User: The target is a fungal N-terminal domain-containing protein from Chaetomiaceae.

Target sequence: MDPFSIATGILGLLGTAATVIKFLDTVKSTLKDAPRTVAWALAEVDDVHSAITRLHGLFEHIDSIPEDARALVTVQDAAVTVSELVTSFDDLVDVLKPFGLLDPALMTTWDKAKWARRQDDVAKVIMRIQTRKASLTLMLNIFQW

Starting minibinder: SKEEVEEIKEEIEEVAELDEEAGVLSDEEISNIKKSALSLLERASSPESLKELRNALNPRRRLLKSFIKQRKKAQ

Folding the sequences together gives this model.
Amino acid sequence: MDPFSIATGILGLLGTAATVIKFLDTVKSTLKDAPRTVAWALAEVDDVHSAITRLHGLFEHIDSIPEDARALVTVQDAAVTVSELVTSFDDLVDVLKPFGLLDPALMTTWDKAKWARRQDDVAKVIMRIQTRKASLTLMLNIFQW
Amino acid sequence: SKEEVEEIKEEIEEVAELDEEAGVLSDEEISNIKKSALSLLERASSPESLKELRNALNPRRRLLKSFIKQRKKAQ
């Protein structure tokens, strides 16, 4: 995967992550007694979105990154991380669909019991995303030095 | 091709308009994503690059159209 392909992957991630954040924030702020796992999921996706936003800035200006820093973090490492994040966010959209991510009408009848039964599926996807957040943070610290 | 580049530019603008209608993202977020997509379009040097950019846009476009359609049905 070359730098152009990484940048296009990041572009997709920015929109999807922001959409998930807005949805989870809506659930947290509008439901009485929203499950604590909703707030946890929001915080984790928000953190990863911040890291993705910083990575986007670096890849728009890849020629400005010092060559010694680029030798420490390969384009291949970034490509793997971005590819896995794209897959993980697609999975997150899929597991959140039943809760109103793509259907605002479901917010008026939001089902806490359904969430309780499915929250482990959501948590598993978020844990995969968390693992890649650690990789993003390392890359960003090296590029920012 | 010039025709393909113009088509993708129109798709970028359509996604931005859909985002504005959906109201999920702030105006600043929409502008930044649109600007980034246009920058990538300018940098696209091959049919493969154009296909990759289109592949990044199409899922967002479909997501937003579905969201807006479902919202109108709920009204």

Advisor: Every structure and effect here comes from computational prediction, with nothing measured in a lab.

User: What does S49Q do in the binder?

Advisor: The modelled interaction gets stronger, and this candidate becomes the parent. Both side chains rest against target F4 from helix 3, where the longer glutamine may fit more closely.

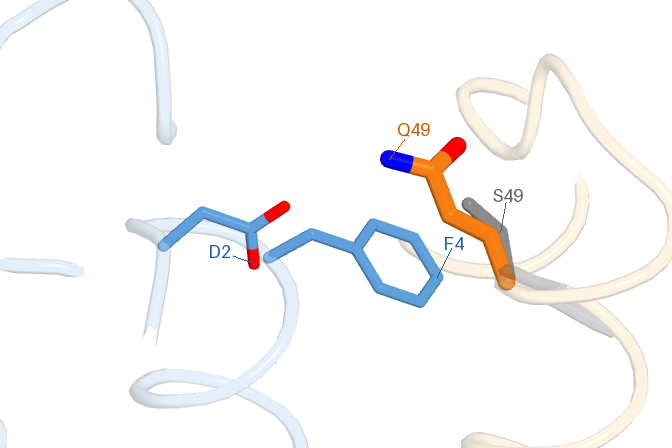
S49Q beside target D2 and F4, with the old side chain gray, the new one orange and target residues blue. Here and below, any dashes link polar atoms that lie close in one sampled model; only those that persist from model to model count as bonds in the text.

User: What about E52Y+L53T?

Advisor: It underperforms badly in silico. In the parent's helix 3, E52 hydrogen-bonds to target S5 and L53 grazes target T8 and L11. The candidate cannot be placed reliably on the target, and neither replacement can be blamed alone.

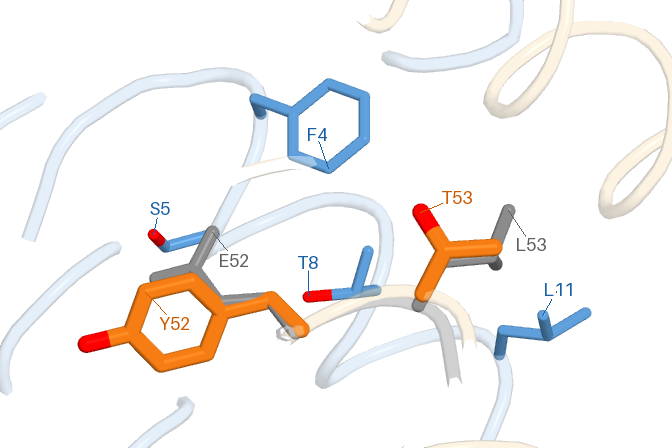
E52Y+L53T laid onto the parent's pose, with target F4, S5, T8 and L11.

User: And Q49V+R60G?

Advisor: This pair is computed to be highly unfavorable. Binder Q49 lies against target F4, while R60 hydrogen-bonds to target T19 and the G15 backbone. Glycine cannot make those side-chain bonds and may loosen helix 3, but there is no dependable pose to check, and valine could also contribute.

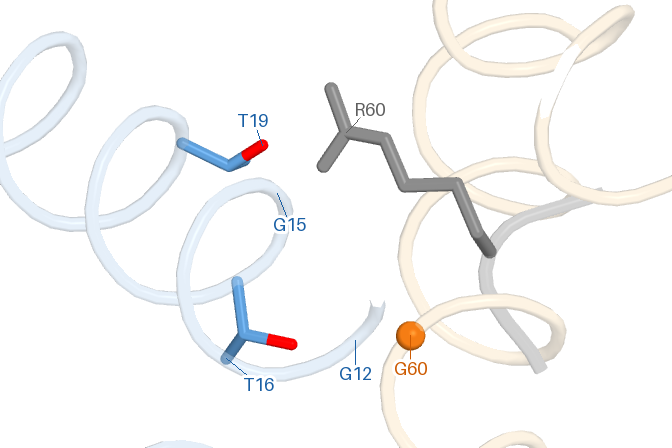
R60G with target G12, G15, T16 and T19.

User: How does P59R fare?

Advisor: It is predicted to be beneficial and is carried forward. Neither residue touches the target steadily, and some packing on target A18 and T8 disappears, so contacts do not explain the gain. Removing a proline plausibly lets helix 3 form more regularly.

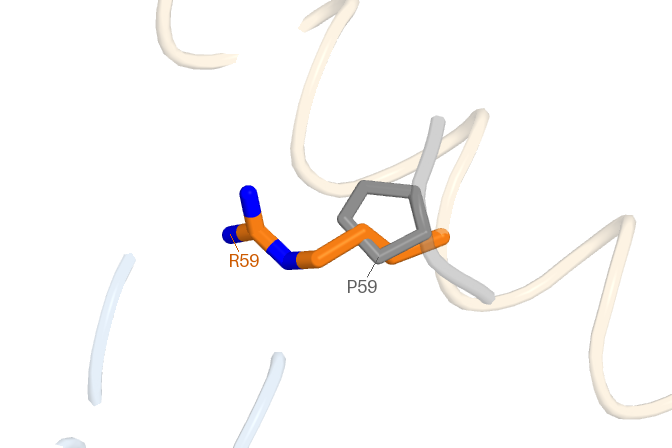
P59R, with no target residue close enough to draw.

User: What happens with E52I?

Advisor: The modelled interaction gets much weaker, so the parent stays. Glutamate hydrogen-bonds to target S5, despite the nearby negative charge of target D2. Isoleucine instead packs against target F4 and T8, which apparently does not compensate in this parent.

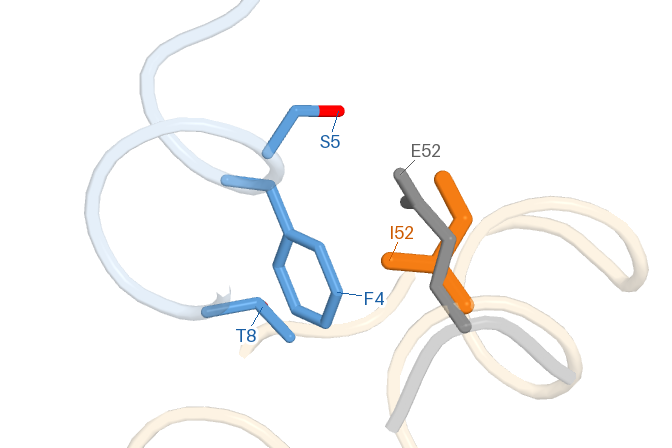
E52I with target F4, S5 and T8.

User: What about A56L+F67I?

Advisor: It outperforms the parent in silico and takes its place. In helix 3, A56 only brushes target T8, whereas leucine packs against T8 and L11. Position 67 gives up its packing on target K22 and L102, while binder E29 gains a salt bridge to K22. Better nonpolar filling at 56 may help, though the replacements are not tested separately.

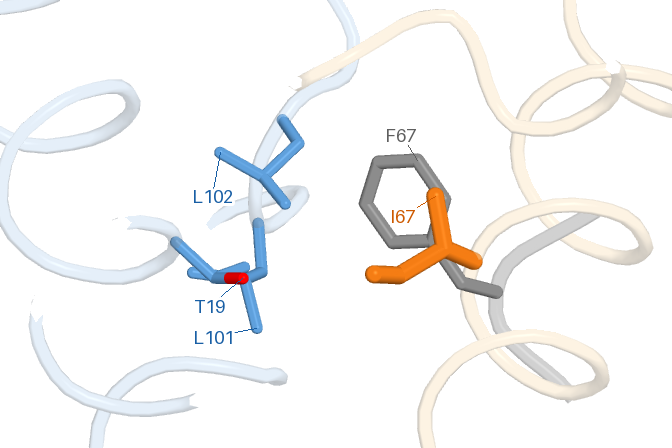
F67I with target T19, L101 and L102, the old binder laid onto the new pose.

User: And I33F+L56M?

Advisor: This is computed to be favorable, giving a new parent. In helix 2, F33 turns a glancing contact with target L11 into packing. M56 keeps target T8 and L11 and reaches G12, whose lack of a side chain may leave room for flexible methionine. Together they seem to cover this helix better, although the salt bridge to target K22 is lost.

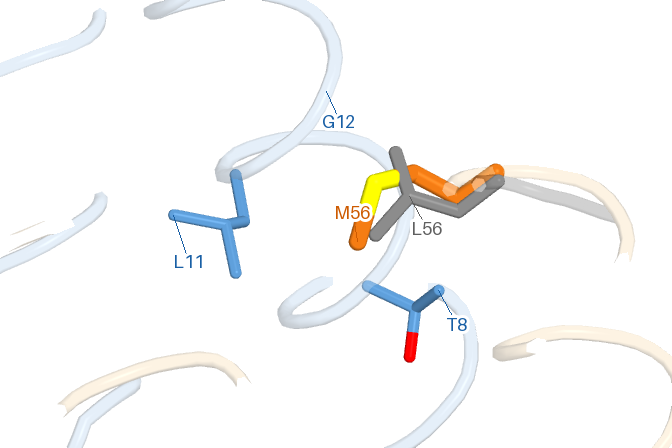
L56M with target T8, L11 and G12.

User: What does E52I do on this parent?

Advisor: Now it is predicted to be neutral, and E52 stays. Isoleucine trades the hydrogen bond for packing on target F4, S5 and T8. The replacements adopted since its earlier test may make the interface less dependent on that bond.

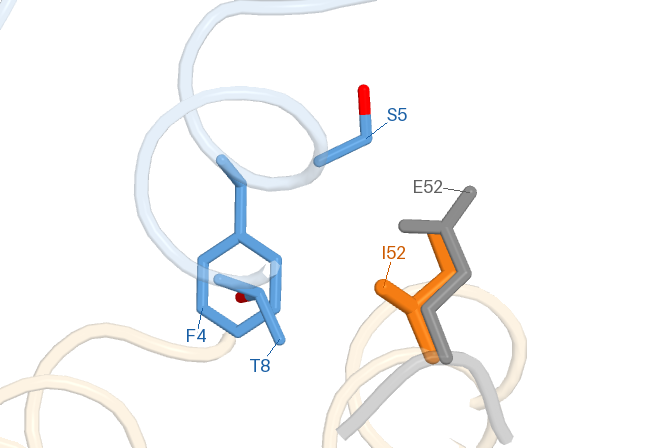
E52I beside target F4, S5 and T8.

User: How about R71Q?

Advisor: The modelled interaction is essentially unchanged, so the parent stands. Near the end of helix 3, glutamine keeps arginine's hydrogen bond to the target L102 backbone but loses its contact with target D103.

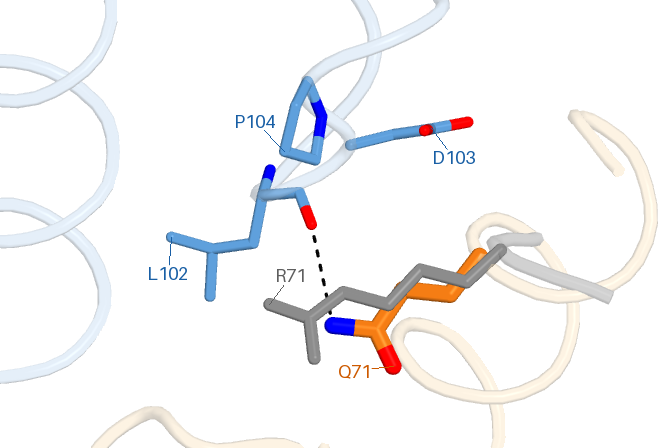
R71Q with target L102, D103 and P104.

User: And R71H?

Advisor: It performs on a par in silico and is not kept. Histidine leans on target P104 and drops both of arginine's contacts, suggesting that even the backbone hydrogen bond is dispensable.

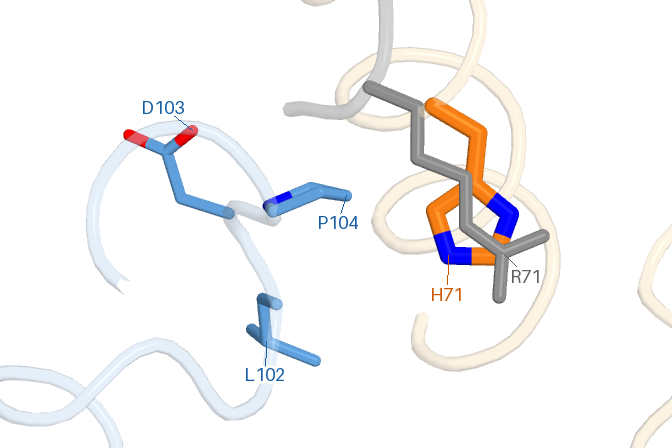
R71H with target L102, D103 and P104.

User: What comes of L40R+L63V?

Advisor: It is predicted to be severely deleterious. L40 in helix 2 nestles among target F4, A7, T8 and L11. The candidate adopts a different pose, with R40 forming a salt bridge to target D2 and position 63 moving from target T19 to T8 and L11. A charge probably suits that largely nonpolar patch poorly, though L63V may share the blame.

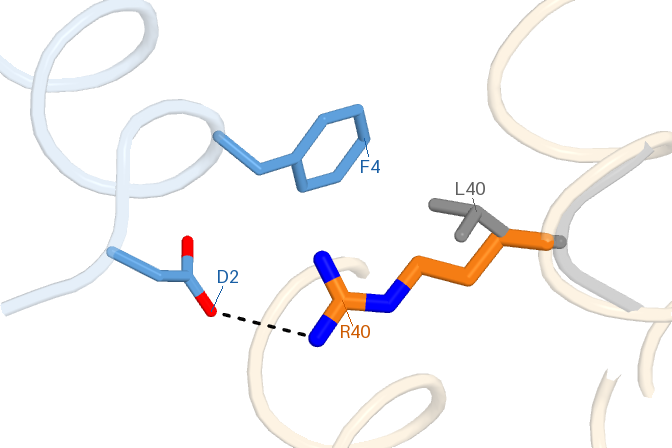
L40R with target D2 and F4, the old binder laid onto the new pose.

User: What about A44L+M56H?

Advisor: The modelled interaction gets weaker. Loop position 44 touches target F4 either way. H56 keeps target T8 but exchanges L11 and G12 for G9 and V86, and binder S36 and L40 also lose L11. The more polar histidine may cover that leucine poorly, but its effect is not isolated.

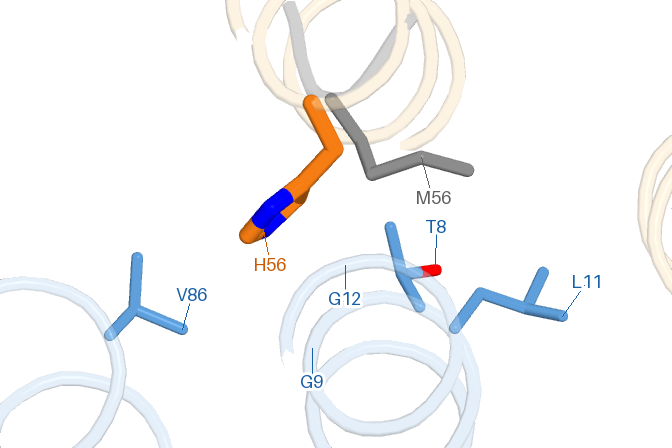
M56H with target T8, G9, L11, G12 and V86.

User: How does L25M+R60Q fare?

Advisor: It is computed to be neutral, leaving the parent in place. M25, in a loop, packs more fully against target A18. Q60 shifts the hydrogen bonds from target G15 and T19 to G12 and T16, so another long polar side chain seems workable here.

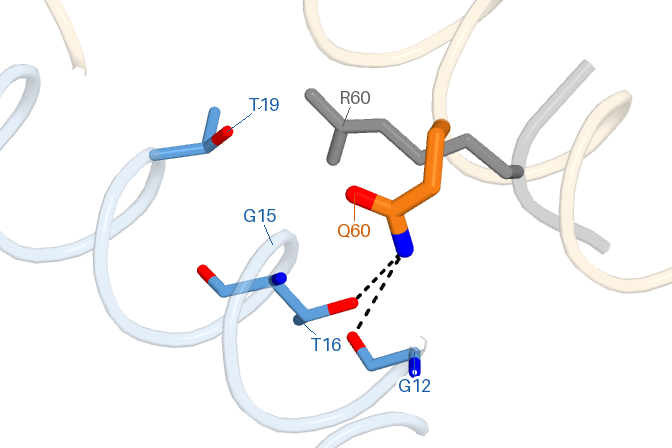
R60Q with target G12, G15, T16 and T19.

User: And L25M+E52I?

Advisor: The modelled interaction holds steady, and neither is adopted. M25 again meets target A18, and I52 again swaps the hydrogen bond for packing on target F4, S5 and T8, with no evident net gain.

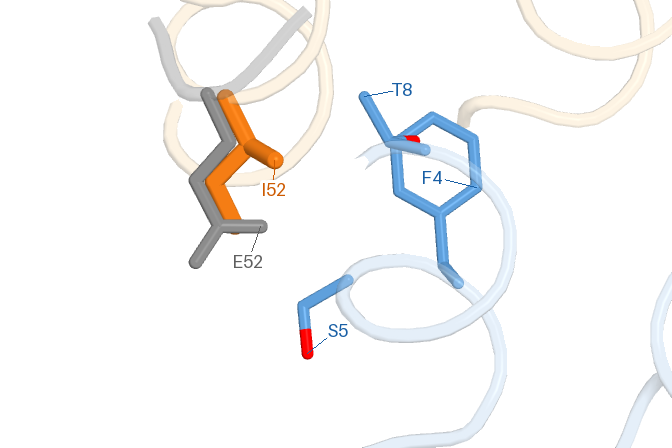
E52I near target F4, S5 and T8.

User: What does G23Y+F33M do?

Advisor: It roughly matches the parent in silico and is set aside. Loop residue G23 skims target K22, while tyrosine finds no lasting partner. M33 retains target L11 and adds G15, so an aromatic ring seems unnecessary there.

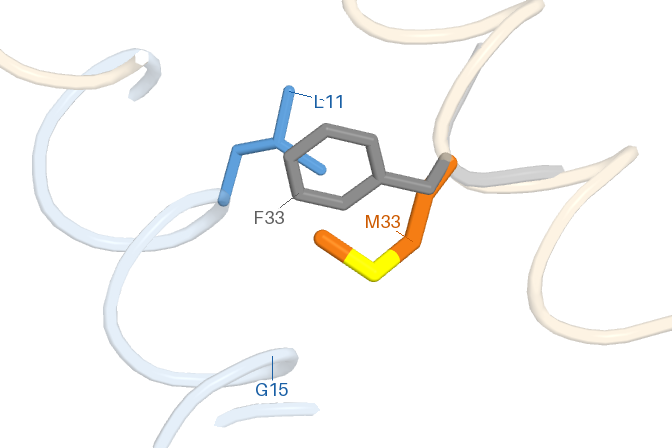
F33M with target L11 and G15.

User: What about L53V+R59K?

Advisor: The pair is predicted to be neutral and is not carried forward. Both parent residues make only marginal contact, whereas V53 packs against target F4 and K59 forms a salt bridge with target D90. Such bridges may add little when water competes for the charges.

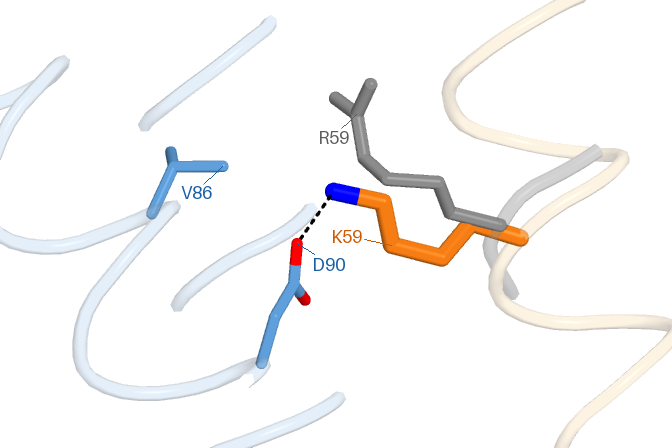
R59K with target V86 and D90.

User: And A37M+Q49Y?

Advisor: This candidate underperforms in silico. In helix 2, M37 presses on target L11, which alanine hardly reaches. Y49 keeps glutamine's hydrogen bond to target D2 and its contact with F4, and adds packing on D2. The contacts do not explain the loss, though crowding is possible.

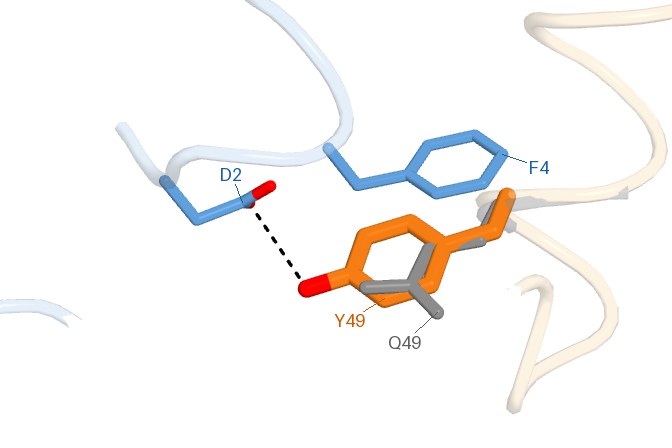
Q49Y with target D2 and F4.

User: How does R43K fare?

Advisor: It is computed to make little difference, so R43 stays. Lysine loses the hydrogen bond from helix 2 to the target E60 backbone, while binder S36 gains one to E60, perhaps compensating.

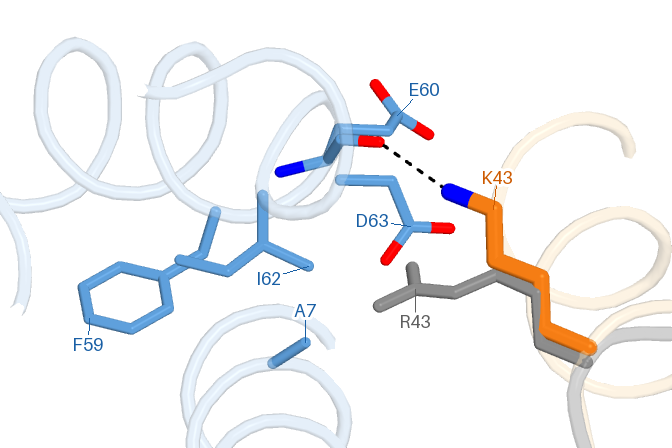
R43K with target A7, F59, E60, I62 and D63.

User: Which design is best overall?

Advisor: The one carrying I33F+S49Q+A56M+P59R+F67I, which far outperforms the start in silico and has a confidently predicted interface.

Its sequence: SKEEVEEIKEEIEEVAELDEEAGVLSDEEISNFKKSALSLLERASSPEQLKELRNMLNRRRRLLKSIIKQRKKAQ

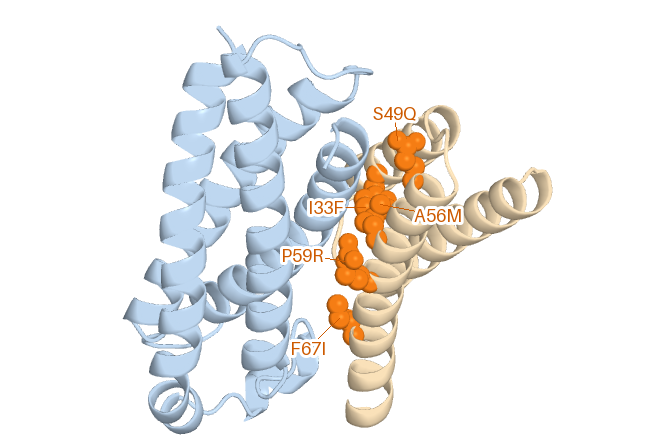
The final complex, with the target pale blue, the binder pale orange and side chains that differ from the start as orange spheres.

User: What does this target want from a binder?

Advisor: The predictions favor nonpolar coverage of target F4, A7, T8, L11 and G12, supplied by binder L40, methionine or leucine at 56, and phenylalanine or methionine at 33. Around that patch they favor hydrogen-bonding side chains: Q49 to target D2, E52 to target S5, S36 to target H56, and arginine or glutamine at 60 near target G15. Binder positions 43 and 71 tolerate the alternatives tried, and 59 accepts arginine or lysine.

They disfavor proline at 59 and, on evidence from paired replacements only, a charge at 40, histidine at 56, glycine at 60, added bulk at 37 and 49, and E52Y+L53T. Isoleucine at 52 is tolerated only in the later parent, so a replacement needs judging in the design that will carry it.